# Side-chain replacements in a minibinder against a DUF5655 domain-containing protein

## The starting interface

The starting design is a 73-residue minibinder that lays two helices against the strands and loops of its target, a DUF5655 domain-containing protein from Acidobacteriota. All structures and binding effects described here are computed, and none has been measured.

Target sequence: MSHHIMNTNGHSVGEHFENREPVVKEIYKAIVRTAKKLGPVQQDPKKTSIHLVRKTAFAGIATRKTGLILTLKSDSDVVNKRIARREQASAHRWHLEIKLDAPNQVDQEIAAWLEKAYQLAG

Starting design: QEKELTPFQQRMLKKIEKYMDSDVEELVDRLEFSFGDSGDPEEKKLVKKVIKYLRKNPKATMREIRRFLEEQQ

Here is the predicted structure of the unmutated complex.
Amino acid sequence: MSHHIMNTNGHSVGEHFENREPVVKEIYKAIVRTAKKLGPVQQDPKKTSIHLVRKTAFAGIATRKTGLILTLKSDSDVVNKRIARREQASAHRWHLEIKLDAPNQVDQEIAAWLEKAYQLAG
Amino acid sequence: QEKELTPFQQRMLKKIEKYMDSDVEELVDRLEFSFGDSGDPEEKKLVKKVIKYLRKNPKATMREIRRFLEEQQ
Repeated sequence: MSHHIMNTNGHSVGEHFENREPVVKEIYKAIVRTAKKLGPVQQDPKKTSIHLVRKTAFAGIATRKTGLILTLKSDSDVVNKRIARREQASAHRWHLEIKLDAPNQVDQEIAAWLEKAYQLAG
Repeated sequence: QEKELTPFQQRMLKKIEKYMDSDVEELVDRLEFSFGDSGDPEEKKLVKKVIKYLRKNPKATMREIRRFLEEQQ
């Protein structure tokens, strides 16, 4: 019985939660639920992360044992205590890494950053 | 004479240099995130070629990787 053939590269969303604490999947679900309020979202699982895609990828999720790293594309260098790492990818694009270890951390601030990333991907 | 890389190739090379001491599959994932959804079919093909090259040559030096990119022009 097929349980999660979800992309053409042989990776599934589900495999990213193997050997992770159950809370990690709940964080991921909260992120996806928040993002889907903005419009269509494709979940594109890769070997080491899951990409969330509109016309282009706007977010990446790398799971860890007890939490996950959410990476968001941005058109500005955002300085905020929740952003663990910032990388300028090009003249007009930054990647912002946020560590999350509980579903309630997917709050209005995360939603605002997701919205900006989603808008850049259209 | 050294060929000039395209802006897209230069961005990929910079990303590779930043993560080349990482596990090759982490590097691949980061390349896919940054460059894999290009609307330009030639850029998409190039990303796939670079990923295939890196998986086949996980100990490639930055000079070898740059030469590979130059050869794709």

On binder helix 1, K15 and K18 form salt bridges with target E87, while Y19 hydrogen-bonds to target R85. On helix 2, E25 rests against target K47, D29 hydrogen-bonds to the target loop at T48 and S49, and R30 pairs with target E97. Binder F33 sits among target H51, A57, A59, G60, T71, K73 and H95, and D37, in the following loop, leans on target T56.

Each trial makes one replacement in the working design, the best binder so far.

## Helix 1 and the loop after helix 2

Trial 1, R11→V, is predicted to boost binding. The arginine on helix 1 only grazes target A89 and S90, and valine just brushes A89. Nearby, binder K15 and Y19 settle against target E87 and R85, respectively, so removing a long, charged side chain may let the helix seat better. V11 enters the working design.

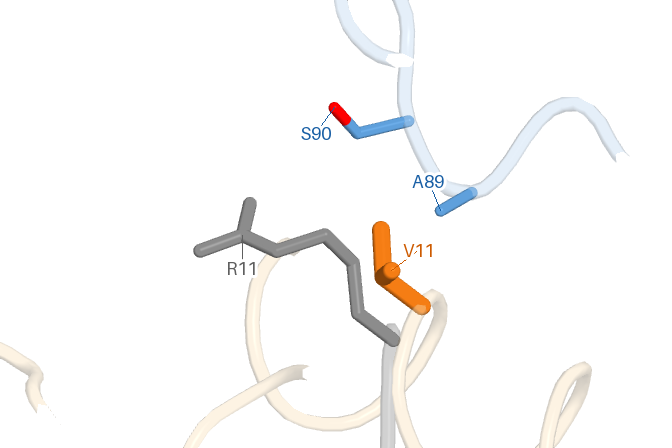
R11→V beside target A89 and S90, with the old side chain in gray, the new one in orange and target residues in blue. Dashes in these pictures mark polar contacts in a single prediction; only those that persist from model to model count as bonds in the text.

In trial 2, D37→P gives a poorer predicted binder. Proline still meets target T56 but cannot reproduce the aspartate's hydrogen bond to the backbone of target A57, and binder Y19 loses its packing against target R85. The missing bond or a stiffer loop could be responsible, and D37 stays.

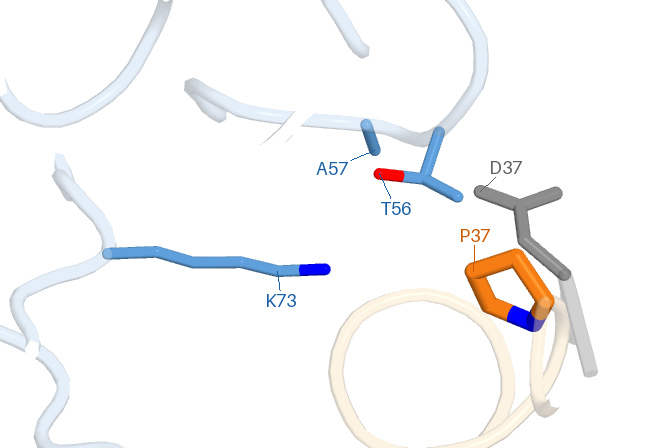
D37→P with target T56, A57 and K73.

## Helix 2 against the target strands

Trial 3 tests F33→M, which is predicted to diminish binding greatly. In the working design, the phenylalanine contacts target H51, A57 through G60, T71, K73 and H95, with a backbone hydrogen bond to K73. With methionine, the binder has no reliable placement. A flexible hydrophobic chain apparently cannot stand in for the flat ring in this pocket.

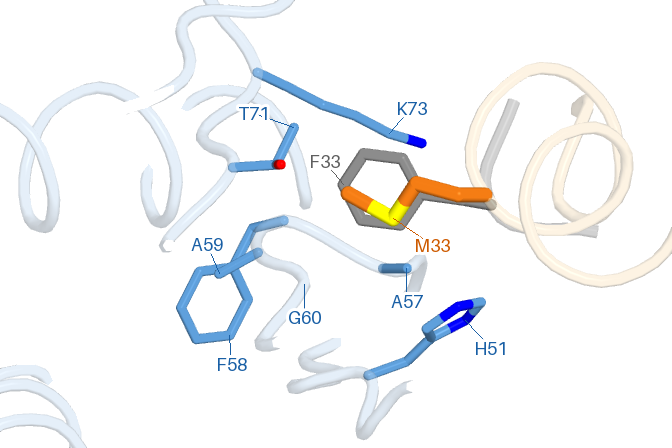
F33→M among target H51, A57, F58, A59, G60, T71 and K73.

F33→D, in trial 4, yields a far poorer predicted binder. Its position on the target is again uncertain. Aspartate would leave much of the pocket empty and put a charge where the ring lay, both probably costly. The working design keeps F33.

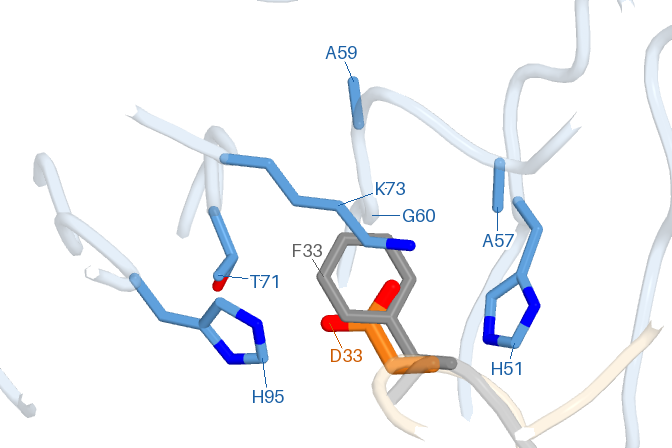
F33→D laid onto the earlier design's pose, with target H51, A57, A59, G60, T71, K73 and H95.

## The charged patch and the flanking loops

Trial 5, K18→E, is predicted to diminish binding. The lysine lies against target E87 and near the like charge of target R85, whereas the glutamate variant finds no well-defined arrangement. Reversing the charge may trade repulsion from R85 for a more costly repulsion from E87, so K18 is retained.

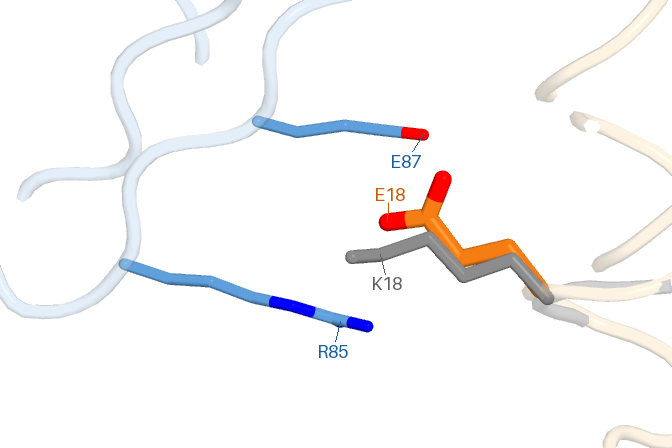
K18→E laid onto the earlier design's pose, with target R85 and E87.

With R30→Q, trial 6 produces a poorer predicted binder. Arginine forms a salt bridge with target E97 despite the nearby target R85, while glutamine holds no lasting contact. The binder shifts, bringing its F35 against target A89 and its D37 into a salt bridge with target K73, but helix 1 loses contacts with target E87 and R85. A positive charge here may help orient the binder, and R30 stays.

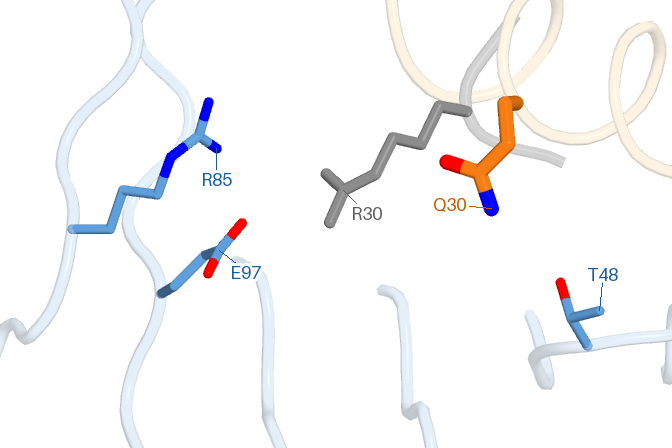
R30→Q with target T48, R85 and E97.

In trial 7, K15→Q leaves predicted binding about the same. Lysine lies along target E87, forms a salt bridge with it and hydrogen-bonds to target H95, whereas glutamine only skims E87. Those bonds seem to bring little net benefit, perhaps because water competes for the same groups. The replacement is not carried forward.

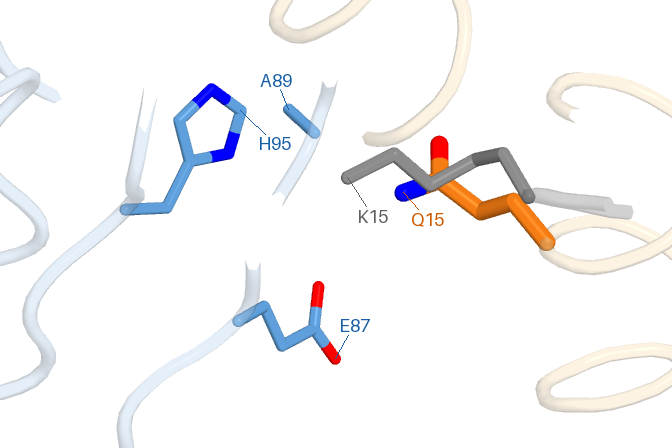
K15→Q with target E87, A89 and H95.

D29→G is predicted to diminish binding in trial 8. The aspartate nestles against target K46 and T48, hydrogen-bonding to the T48 side chain and the backbone of T48 and S49. Glycine offers only a faint contact with target H51, and binder K15, K18 and Y19 also lose packing. The carboxylate probably secures helix 2 to the target loop, and glycine may loosen the helix itself. D29 remains.

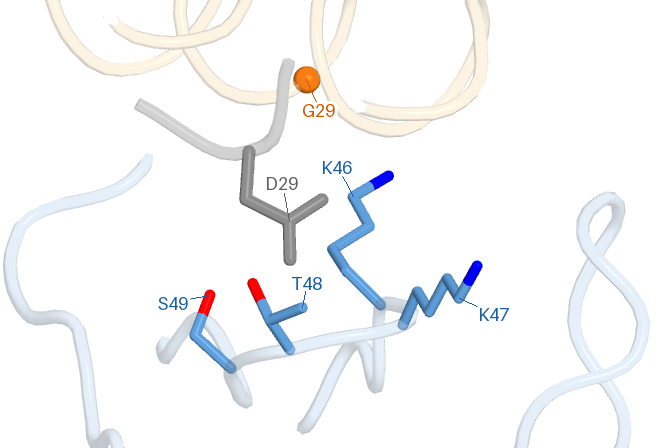
D29→G with target K46, K47, T48 and S49.

The trial 9 variant, K15→I, is a poorer predicted binder and is set aside. Isoleucine still touches target E87 but makes neither of the lysine's polar bonds, and binder Y19 loses its hydrogen bond to target R85. Since glutamine gives up the lysine's bonds without penalty, the likelier cause is a branched, nonpolar side chain disturbing this polar patch.

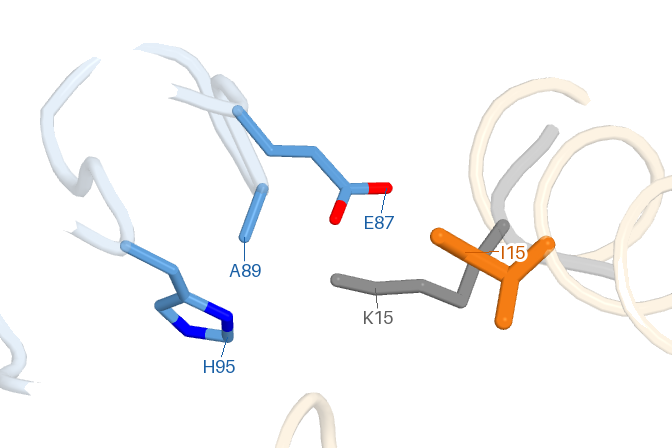
K15→I with target E87, A89 and H95.

Trial 10 introduces D37→M, which is predicted to diminish binding. Methionine reaches target K73 as well as T56, but the hydrogen bond to the target A57 backbone disappears and the binder moves. Proline loses the same bond, suggesting that it is worth more than extra packing. D37 is again kept.

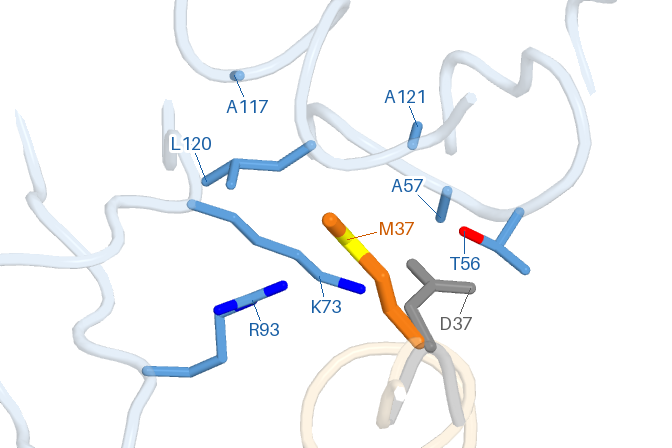
D37→M with the old binder laid onto the new pose, showing target residues including T56, A57, K73 and R93.

## The target surface from E87 to E97 and the adjoining pocket

In trial 11, V11→F makes a better predicted binder. Where valine scarcely reaches target A89, phenylalanine spreads across target Q88, A89, S90 and A91. Most of these residues are small, which plausibly lets a broad ring lie close to their backbone. F11 joins the working design.

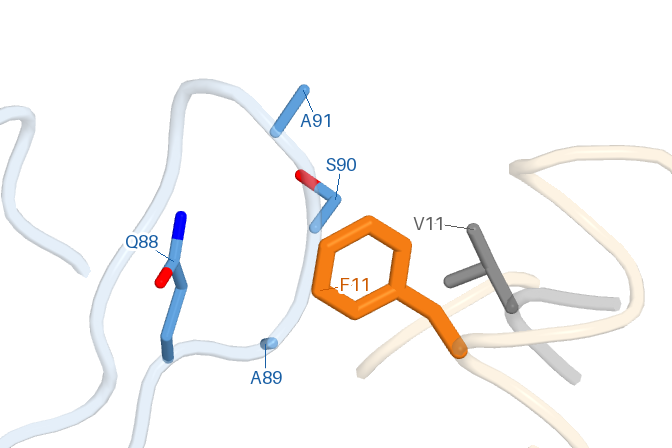
V11→F with target Q88, A89, S90 and A91.

Trial 12, F33→Q, is predicted to diminish binding sharply. The ring's contacts in the pocket give way to a complex with no dependable geometry. Glutamine is neutral, so avoiding a charge is evidently not enough, and the ring's shape probably matters. F33 is retained.

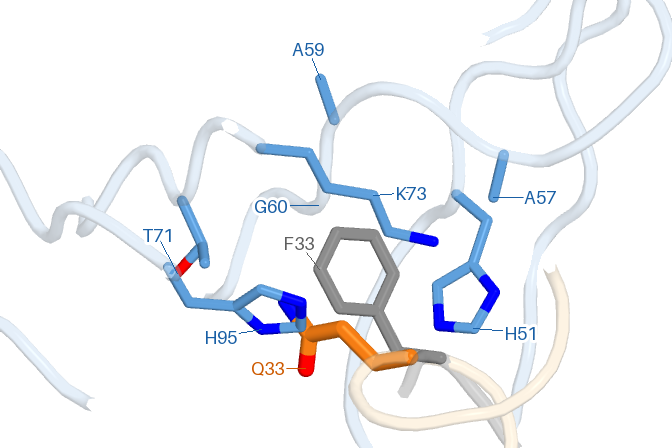
F33→Q among target H51, A57, A59, G60, T71, K73 and H95.

S34→E gives a far poorer predicted binder in trial 13. The small serine on helix 2 makes only glancing contact with target A89 and H95. Glutamate presses against H95 and brings its negative charge close to target E87. Repulsion, perhaps with crowding, is the likely cost, and S34 stays.

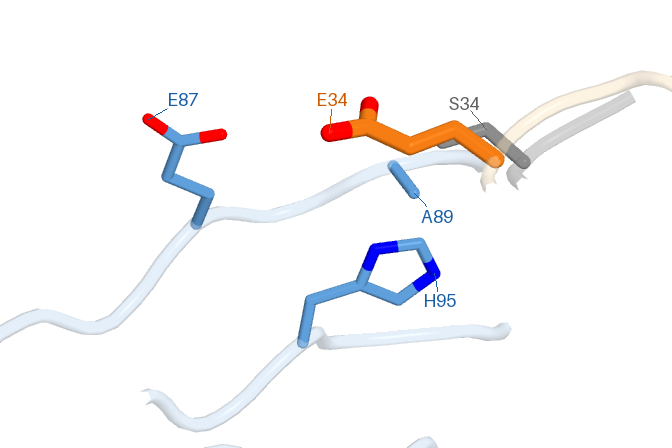
S34→E with target E87, A89 and H95.

For R30→K, in trial 14, predicted binding is essentially unchanged. Lysine loses the salt bridge to target E97 and finds no stable partner. Meanwhile, binder D29 exchanges its hydrogen bond to the target T48 backbone for bonds to target S49 and H51. Taken with the glutamine result, this suggests that positive charge matters more than the particular bridge, although the new D29 bonds may also compensate. The working design keeps R30.

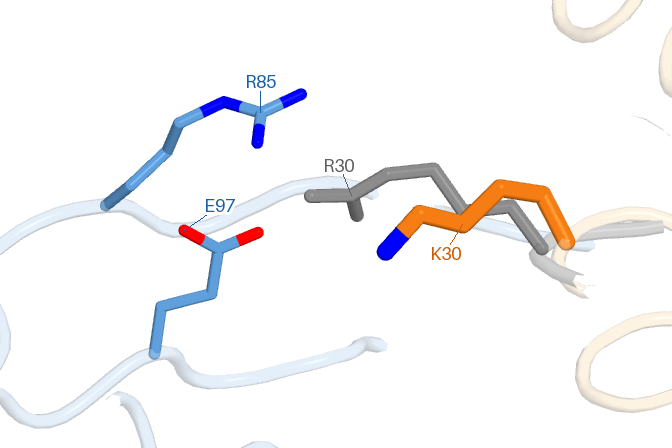
R30→K with target R85 and E97.

Trial 15 makes the replacement F11→L, which is predicted to diminish binding. Leucine maintains none of the ring's contacts with target Q88 through A91, and a new salt bridge between binder E32 and target K46 does not make up the difference. Reach and a flat face appear to count for more than hydrophobicity alone, and F11 remains.

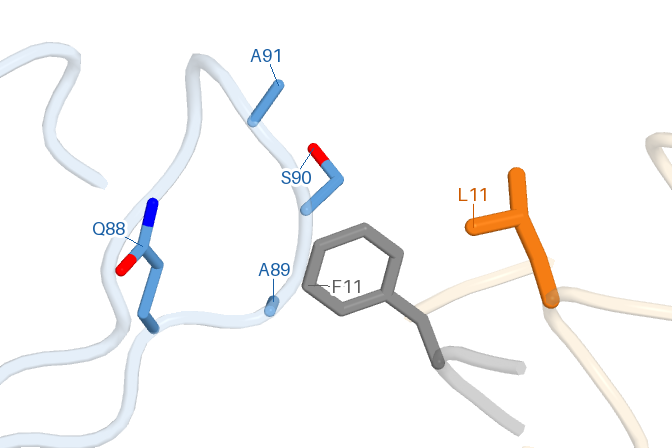
F11→L with target Q88, A89, S90 and A91.

In trial 16, F35→Y is predicted to boost binding. The phenylalanine on helix 2 only brushes target A89, whereas tyrosine rests against it and hydrogen-bonds to its backbone. Binder Y19 also gains a hydrogen bond to target E87. The added hydroxyl probably fixes a loosely placed ring against the target, and Y35 is carried forward.

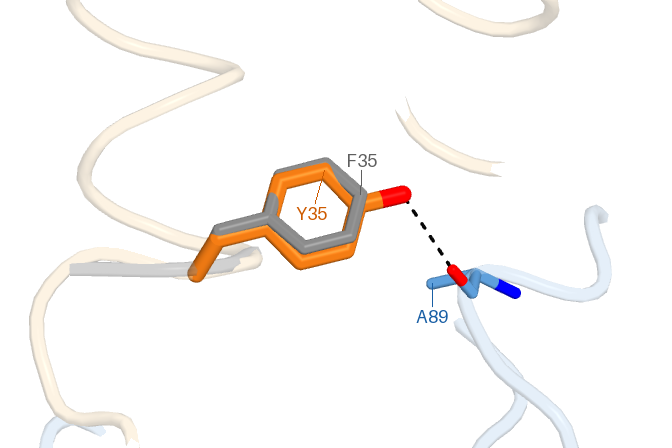
F35→Y with target A89.

The F33→W variant of trial 17 is a far poorer predicted binder and is not adopted. Tryptophan keeps the pocket contacts and adds a hydrogen bond to target H95, while binder D23 and D37 gain salt bridges with target K47 and K73, respectively. However, binder Y19 loses contacts with target R85 and E87, and binder E25 comes away from target K47. The contacts alone do not explain so large a drop, though the bigger ring may strain the fit.

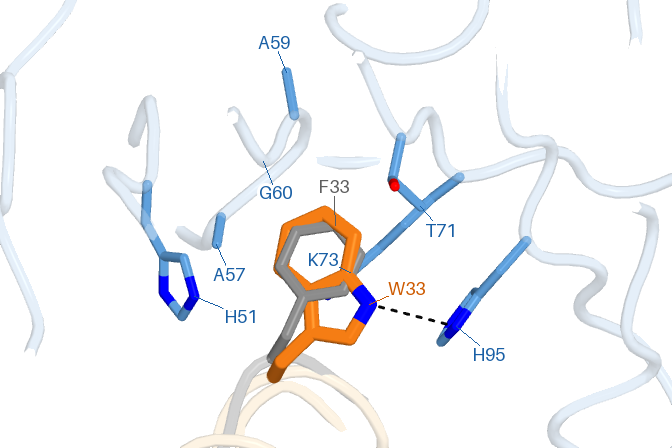
F33→W among target H51, A57, A59, G60, T71, K73 and H95.

Trial 18 repeats F33→Q, now alongside Y35, and it is again predicted to diminish binding greatly. Without the ring in the pocket, the binder cannot be placed with any certainty. The tyrosine's added contact apparently cannot compensate, and F33 stays.

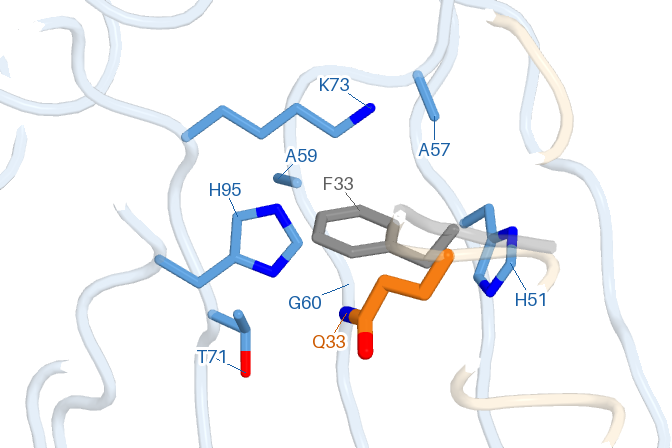
F33→Q with target H51, A57, A59, G60, T71, K73 and H95.

## The interface as a whole

The best design carries R11→F + F35→Y, with position 11 passing through valine. It is a far better predicted binder than the start, and its interface is modelled with confidence.

Final design: QEKELTPFQQFMLKKIEKYMDSDVEELVDRLEFSYGDSGDPEEKKLVKKVIKYLRKNPKATMREIRRFLEEQQ

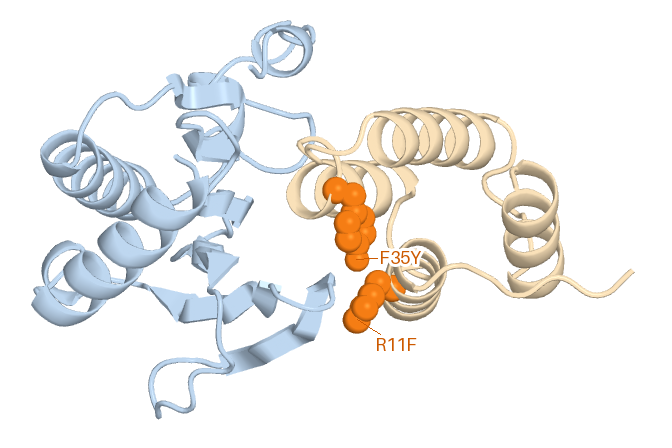
The whole final complex, with the target in pale blue, the binder in pale orange and side chains that differ from the start as orange spheres.

The predictions favor, above all, phenylalanine at binder position 33, in the pocket lined by target H51, A57 through G60, T71, K73 and H95. Methionine, aspartate, glutamine and tryptophan all fare much worse there. They also favor aromatic side chains around target A89, with binder F11 covering the surface and Y35 bonding to the backbone. Aspartates at binder positions 29 and 37 supply hydrogen bonds to the backbone of the target's loops.

Near target R85, E87 and E97, the predictions favor positive charge at binder positions 18 and 30, and accept lysine or glutamine at 15. They argue against glutamate at 18 or 34, isoleucine at 15, and trading the aspartates' hydrogen bonds for glycine at 29 or for proline or methionine at 37.